# Shaping a minibinder for a Cellulomonas deaminase-reductase domain

The starting design is a helical minibinder of 91 residues. Its target is a bacterial bifunctional deaminase-reductase C-terminal domain-containing protein from Cellulomonas, possibly just one domain of it. Every structure and outcome here is computed, with nothing measured in a lab.

Target sequence: MRTTVATVYASLDGVVDHPEKWSLPYFNEQAAAYQTDLLSRSDVLLQGRRTYEGFAPYWSTPSDDAYNDRMYEIPKVLISRTLTEGTWHNTTTVTDDPVAAVEKLRVDGDGHVLTYGFGSIAYALAEAGLLDEVHVWVHPVLARTAGPEDLMFSPGDQLVRFAHAGATTLDTGVTILRLVAEPRA

Starting binder: SDEEALKESQEVVQDVVDMLQDGENVTPKDVMKGVKKLVIILADASIKVFHKVEDFIKDKKNNGPLSDDNKELLKLQLRWLKMALSIILFQ

Backbone model:
Amino acid sequence: MRTTVATVYASLDGVVDHPEKWSLPYFNEQAAAYQTDLLSRSDVLLQGRRTYEGFAPYWSTPSDDAYNDRMYEIPKVLISRTLTEGTWHNTTTVTDDPVAAVEKLRVDGDGHVLTYGFGSIAYALAEAGLLDEVHVWVHPVLARTAGPEDLMFSPGDQLVRFAHAGATTLDTGVTILRLVAEPRA
Amino acid sequence: SDEEALKESQEVVQDVVDMLQDGENVTPKDVMKGVKKLVIILADASIKVFHKVEDFIKDKKNNGPLSDDNKELLKLQLRWLKMALSIILFQ
């Protein structure tokens, strides 16, 4: 079975939106190596429209580089009600139930179903018990100006619990927390 | 805006990577144009790796085409930035 993994850059105060305002100084070769390794273990890239359209222009051709060539070749599952046909290489589009789509994706293979970010798709998977791991890149910065929509936040009435499964510290001061979902019930 | 600046930076990174990948007789001067633009857009304090690349090219490789080894080193650094910009802008 495949494992569903979300990888997300966050500020110390839980902001995950607009990381361009604070995150770039903390990126280094260790960060690149971590992301390259994570992608190499992944069988499927799961994305919403914004991430899909943003990545596609820059990863549309092979470049004789491990990350680039995997990003080019990896099967993409586009979750969107508004972009019903994606043209990026190896795309399948899902316009309806993303939970059902991910349930099917998890049956095959042993790699990851990987998603970048922690938005509505990741929350829907977490609520359904289909998000197995979260890799949270805690940046040593207070973003301070976020509204609730910028936070790693979704209103709800049930906790989603994770067990700590490890931490990787980068020379830039980022701590990557690997969190594994606890069984529901 | 910061988002527009980073999108422009990603386009510049892609252009320089394409030049290094596909170009014949690529010189340090050709690469330096892109690297200097990135430094201006991204601010010096945020992009220490580009200052190292700039110094390397400026001081040691002012003559003739870049070697294959030097092209691969530059491509590696720029691909890391391309990865970072994609994730940062679009996660």

The binder sits mainly on its fourth helix, which lies across an aromatic-rich surface including the target's Y9, F27, F55, Y58, W59 and Y116. Its first helix runs past target E20, Y58 and S63. Each round mutates the running best, initially this design, and mutations always name binder residues.

## Round 1: Q14N/M83N

Binder Q14 rests on target Y58, while M83 nestles among target F27, A32, Q35, W59 and Y67. Against the running best, the pair is predicted to be far worse, and is dropped.

The mutant cannot be placed reliably on the target. A short, polar asparagine probably suits methionine's largely greasy pocket poorly, though Q14N may contribute.

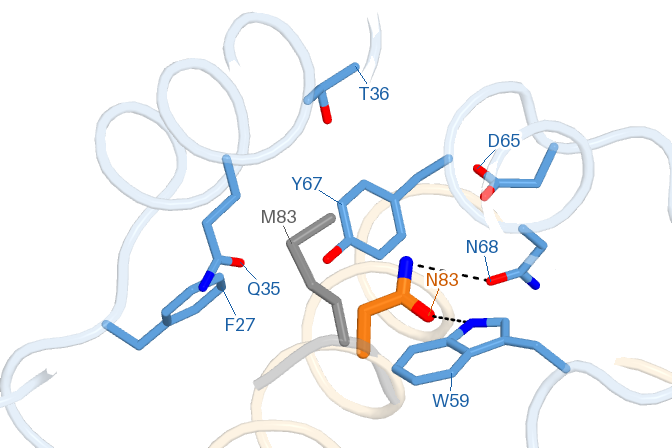
M83N near target F27, Q35, W59 and Y67, with the old side chain gray, the new one orange and target residues blue. Each close-up shows one of several predicted models, with close polar atoms joined by dashes; the text follows the consensus of the predictions, so the two can differ.

## Round 2: W80Q/F90Y

Binder W80 lies against target E29 and A32, and F90 meets target T51, G54 and F55. Predicted affinity improves, and both mutations carry forward.

The new residues keep those contacts, and Y90 adds target R50. Glutamine may suit its acidic neighbor better than tryptophan does, while tyrosine gives the ring a polar tip near an arginine. Either could explain the gain.

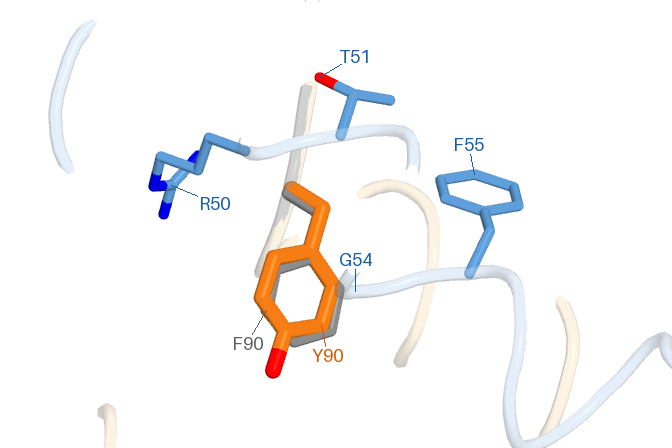
F90Y with target R50, T51, G54 and F55.

## Round 3: S46D/K82G

Binder S46 grazes target P25. K82 lies along target Y58 and W59, hydrogen bonding to N68 and the Y58 backbone. The mutations weaken the modelled association and are discarded.

D46 remains peripheral, G82 only brushes target W59, and several contacts elsewhere vanish. Losing lysine is the likelier cause, since its long stem can cover aromatic rings while its tip donates hydrogen bonds.

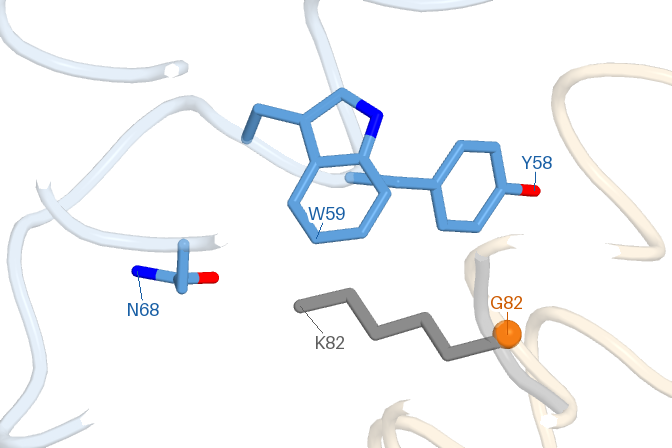
K82G with target Y58, W59 and N68.

## Round 4: D2E/L85F

Binder D2 touches target E20, and L85 skims target L24. The prediction comes out far worse than the running best, so neither mutation stays.

F85 engages target L24 and Y58, but the binder moves and its first helix loses target E20. The larger ring may wedge it into a poorer position.

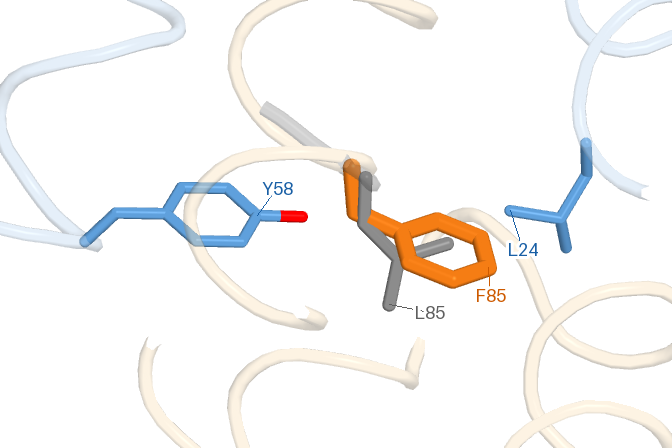
L85F with target L24 and Y58.

## Round 5: Q10L/S86T

Binder Q10 leans on target Y58. S86 contacts target F55 and W59, hydrogen bonding to the latter. Computed affinity rises, and the pair joins the running best.

L10 stays on target Y58. T86 keeps the hydrogen bond and now touches target Y58 and W59, although binder Y90 loses its packing against target R50. Both mutations add nonpolar surface beside aromatic rings, a plausible benefit that cannot be assigned to either alone.

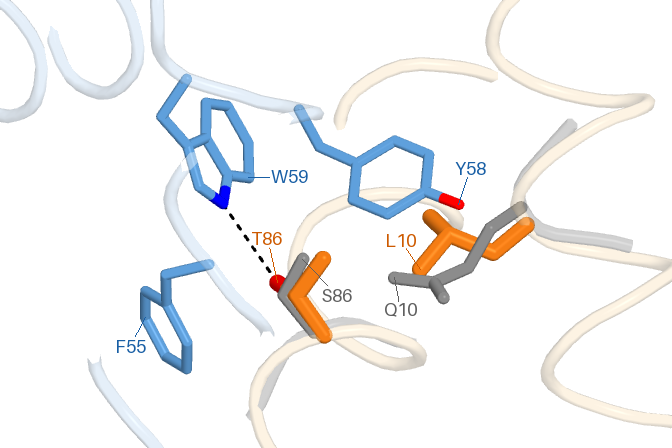
S86T and Q10L with target F55, Y58 and W59.

## Round 6: I87W/Q91F

Binder I87 sits among target Y9, Q35 and Y116. Q91 touches target Y9, P19 and G117, and hydrogen bonds to R50 and the backbones of Y9 and V16. Relative to the running best, the predicted association weakens, and the pair is dropped.

W87 trades target Y116 for a hydrogen bond to target Y67, while F91 turns toward target F55 and Y116. Phenylalanine cannot replace glutamine's side-chain hydrogen bonds, and tryptophan may be too bulky.

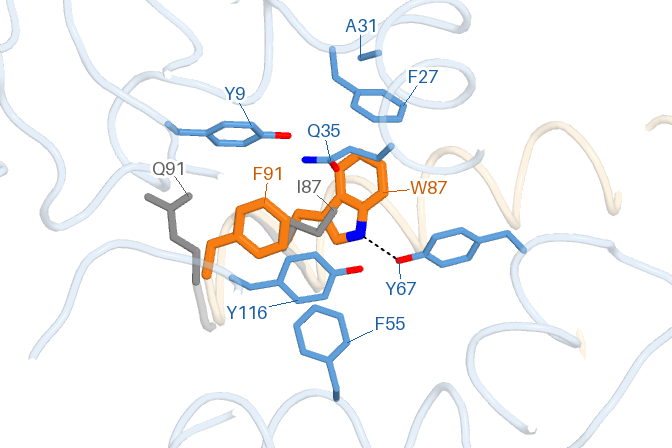
Q91F and I87W with target Y9, Q35, F55, Y67 and Y116.

## Round 7: D2E/I47N

Binder D2 contacts target E20, while loop residue I47 now has no consistent partner. Predicted affinity is about unchanged, and the running best stands.

E2 keeps its contact. N47 hydrogen bonds to the backbones of target L24 and F27, and binder K52 forms a salt bridge with target E29, without evident payoff. That D2E is tolerated here suggests L85F drove the loss in round 4.

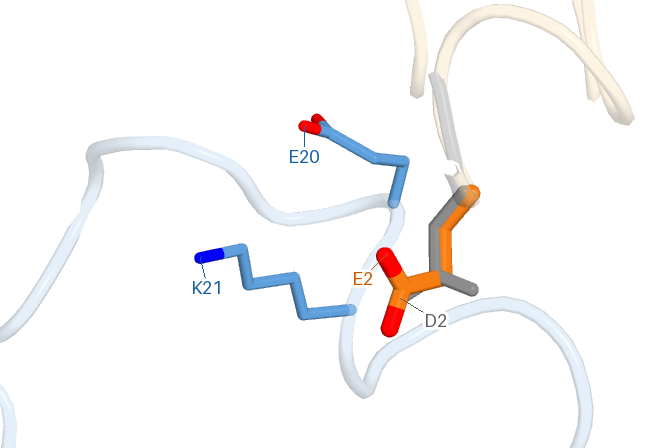
D2E with target E20 and K21.

## Round 8: I47N/Q77L

Neither I47 nor Q77 of the binder touches the target consistently. The pair is predicted to outperform the running best, and is kept.

N47 again bonds to the backbones of target L24 and F27, a natural role for an amide, and binder V49 reaches target N28. L77 stays off the interface. The contacts do not settle why this differs from round 7: leucine might stabilize its helix, or D2E might have masked a benefit.

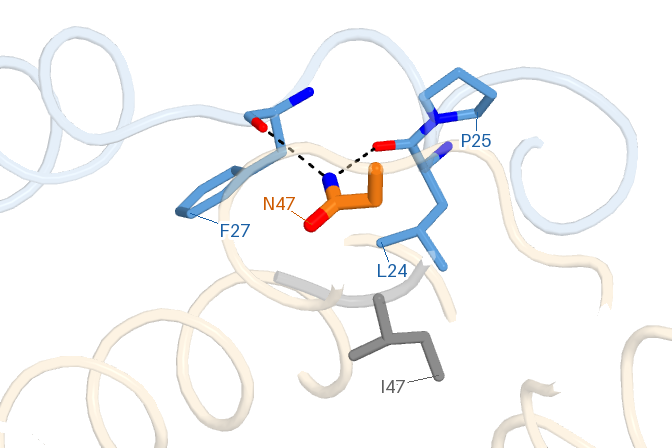
I47N with target L24, P25 and F27, the old binder overlaid on the new pose.

## Round 9: S46I/V49E

Binder S46 lightly touches target P25, and V49 rests on target N28. Expected affinity falls, so both mutations are left behind.

Neither new residue holds a contact, and binder N47 loses its hydrogen bonds to the target backbone. Changing its neighbors probably pulls the loop out of alignment.

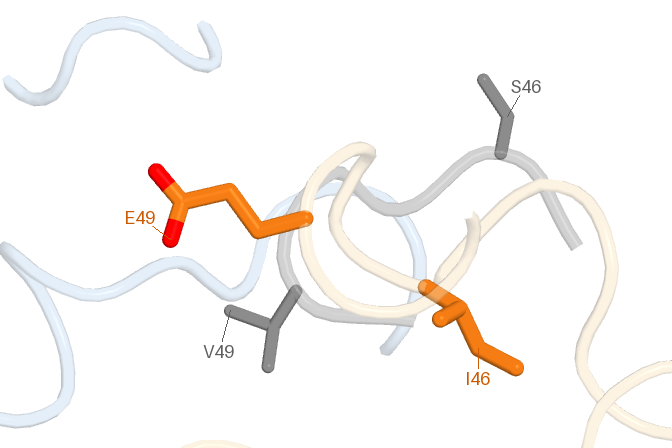
V49E and S46I, the old binder overlaid on the new pose, with no target residue near enough to draw.

## Round 10: K7E/I87F

Binder K7 has no lasting contact, while I87 meets target Y9, Q35 and Y116. The mutations leave the modelled association about where it was, and are not adopted.

F87 keeps those partners and adds target F55. The binder resettles, gaining contacts along target F27 to E29 while losing some at E20. These changes may cancel.

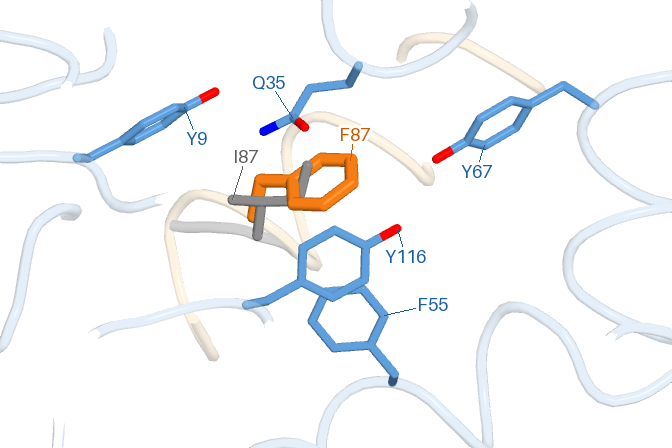
I87F with target Y9, Q35, F55, Y67 and Y116.

## Round 11: V49Y/I87W

Binder V49 touches target N28, and I87 occupies the site formed by target Y9, Q35 and Y116. The predicted result is worse than the running best, which stays.

Y49 retains its partner, while W87 additionally reaches target T7, V8 and W137. More contact need not mean a better fit. Tryptophan may crowd this site, although both of its appearances come with another mutation.

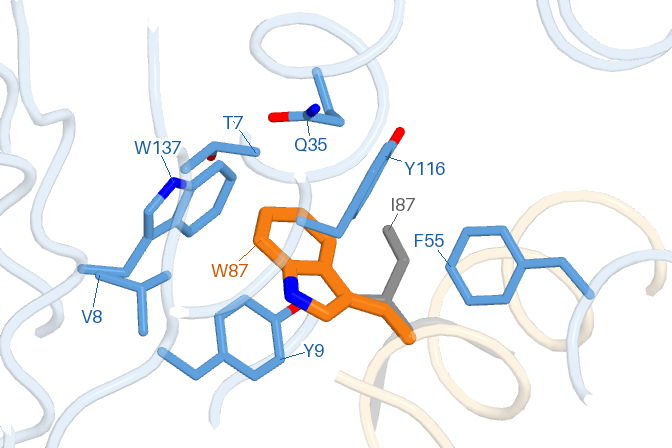
I87W with target T7, V8, Y9, Q35, Y116 and W137.

## Round 12: E11D/A84G

Binder E11 brushes target Y58, and A84 sits against target F27. Computed affinity holds roughly level, and the pair is set aside.

D11 gains a hydrogen bond to target Y58. Meanwhile G84 hardly reaches target F27, and binder M83 loses that ring. The new bond may offset the thinner packing.

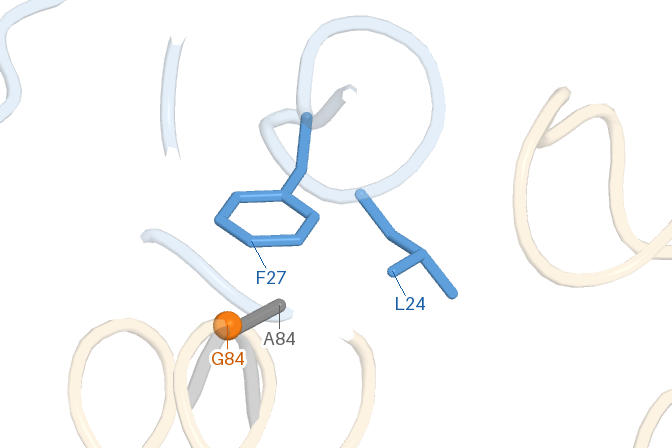
A84G with target L24 and F27.

## Round 13: N47P/Q80I

Binder N47 bonds to the backbones of target L24 and F27, while Q80 contacts target E29 and A32. The pair weakens the predicted association and is discarded.

P47 still touches target L24 but cannot donate hydrogen bonds. I80 adds target F27. The lost loop bonds are a plausible cause, as is a greasy residue beside the target's acidic E29.

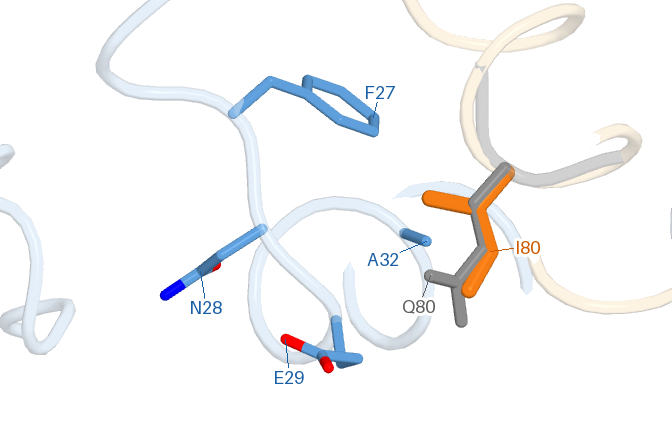
Q80I with target F27, N28, E29 and A32.

## Round 14: A45Q/R79T

Binder A45 has no regular partner. R79 hydrogen bonds to target S63 and lies against D65. In the prediction, the mutant roughly matches the running best and does not replace it.

Q45 grazes target E20, L24 and P25, while T79 touches target W59 and D65. Hydrogen bonds to target S63 and N68 disappear, perhaps balanced by gains such as a salt bridge from binder K52 to target E29.

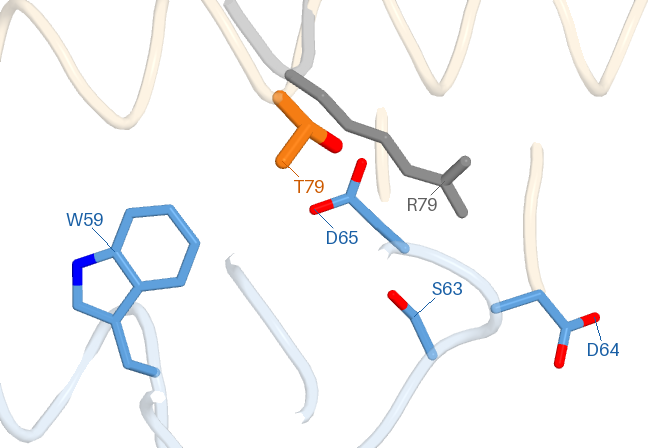
R79T with target W59, S63, D64 and D65.

## Round 15: T86F/Y90H

Binder T86 fits against target F55, Y58 and W59. Y90 covers target G54 and F55, its backbone bonding to target R50 and T51. Predicted affinity drops sharply, and neither mutation is kept.

F86 extends to target M71 and Y116, and H90 hydrogen bonds to target Y58. The binder is displaced, however, losing contacts with target E20. A ring probably needs more room than serine or threonine occupied, though histidine may share the blame.

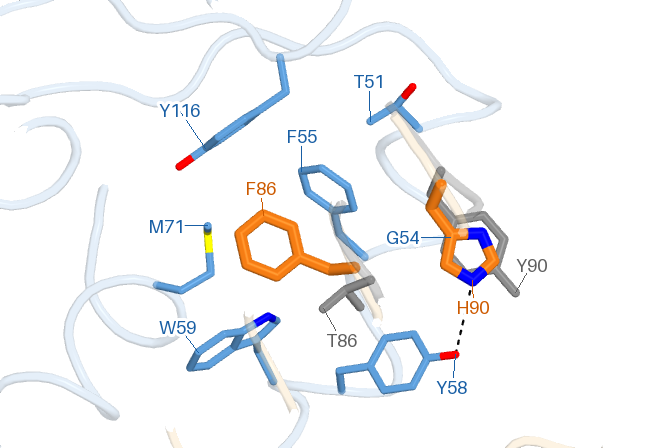
Y90H and T86F with target T51, F55, Y58, W59, M71 and Y116.

## Round 16: V49I/M83F

Binder V49 meets target N28, and M83 lies among target F27, A32, Q35 and Y67. The modelled association is weaker, so the running best remains.

I49 spreads onto target F27 and E29. F83 keeps target Q35 but otherwise switches to T36, W59 and M71, and some hydrogen bonds to target S63 break. A rigid ring may fit this pocket less well than flexible methionine.

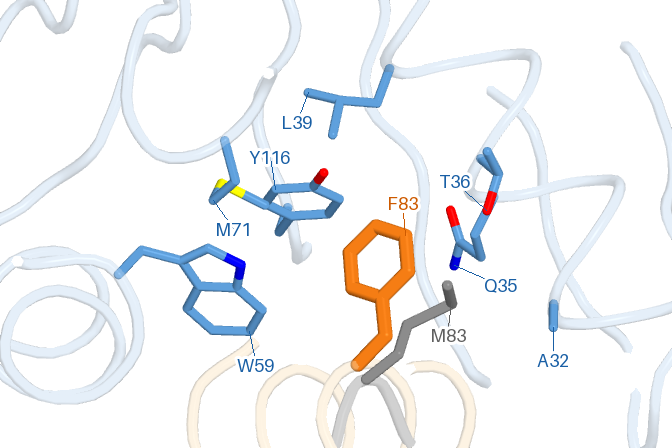
M83F with target A32, Q35, T36, W59 and M71.

## Round 17: L10M/I87V

Binder L10 rests on target Y58, and I87 on target Y9, Q35 and Y116. Compared with the running best, the pair is predicted to do worse, and is dropped.

M10 keeps its contact, while V87 no longer reaches target Q35. Valine may underfill the site, though a cost from L10M cannot be excluded.

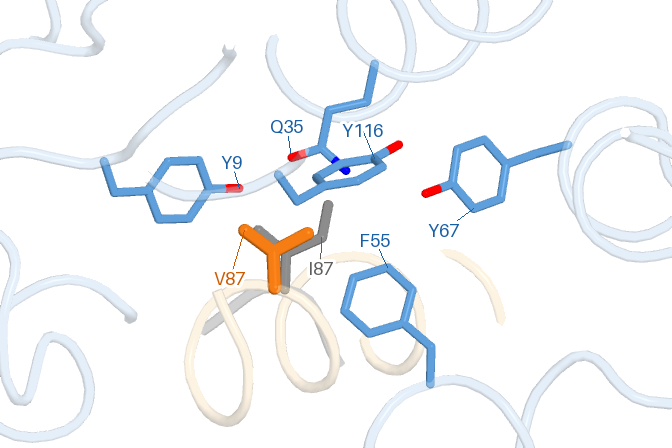
I87V with target Y9, Q35, F55, Y67 and Y116.

## Round 18: K82E/M83S

Binder K82 engages target Y58, W59 and N68, while M83 contacts target F27, A32, Q35 and Y67. Expected affinity is greatly reduced, and the pair is rejected.

E82 only skims target Y58 and N68, and S83 retains just target Y67. Serine probably leaves the pocket largely empty, while glutamate cannot donate lysine's hydrogen bonds.

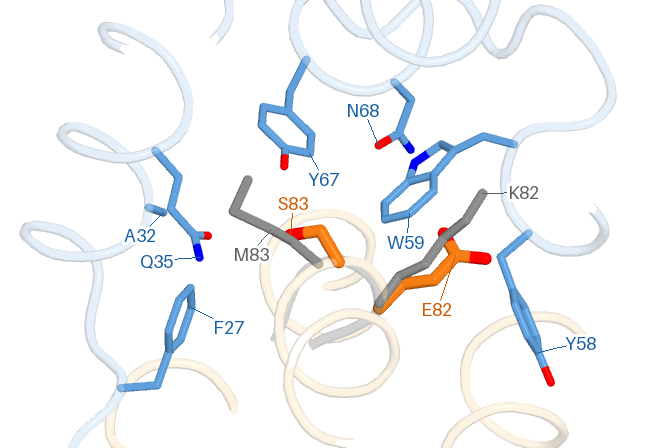
M83S and K82E with target F27, A32, Q35, Y58, W59, Y67 and N68.

## The final design

The overall best comes from round 8 and carries Q10L/I47N/Q77L/W80Q/S86T/F90Y. It is predicted to be far better than the start, with a confidently modelled interface.

Final binder: SDEEALKESLEVVQDVVDMLQDGENVTPKDVMKGVKKLVIILADASNKVFHKVEDFIKDKKNNGPLSDDNKELLKLLLRQLKMALTIILYQ

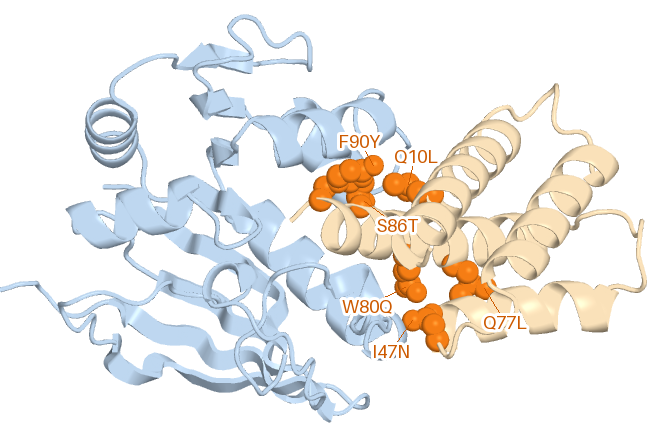
The final complex, with the target pale blue, the binder pale orange and side chains that differ from the start as orange spheres.

## What this target wants

Because mutations come in pairs, preferences at single positions are inferences. The predictions favor a closely fitted fourth helix on the binder, with a long hydrogen bond donor at K82, a flexible hydrophobe at M83, a small hydroxyl-bearing residue at T86 and a medium hydrophobe at I87, where phenylalanine also appears tolerated. At the binder's tip, they favor aromatic Y90 over target G54 and F55, and the Q91 amide against the target backbone.

Around that core, the favored binder places nonpolar L10 on target Y58, polar Q80 beside target E29, and N47 where it can bond to the backbones of target L24 and F27. Binder positions 7, 11, 45, 79 and 84 appear more forgiving.

The predictions disfavor designs with short polar residues or phenylalanine at binder position 83, glycine or glutamate at 82, phenylalanine at 85, 86 or 91, tryptophan or valine at 87, or a disturbed loop around 47. Overall, they favor side chains that match the available space over larger ones that simply touch more of the target.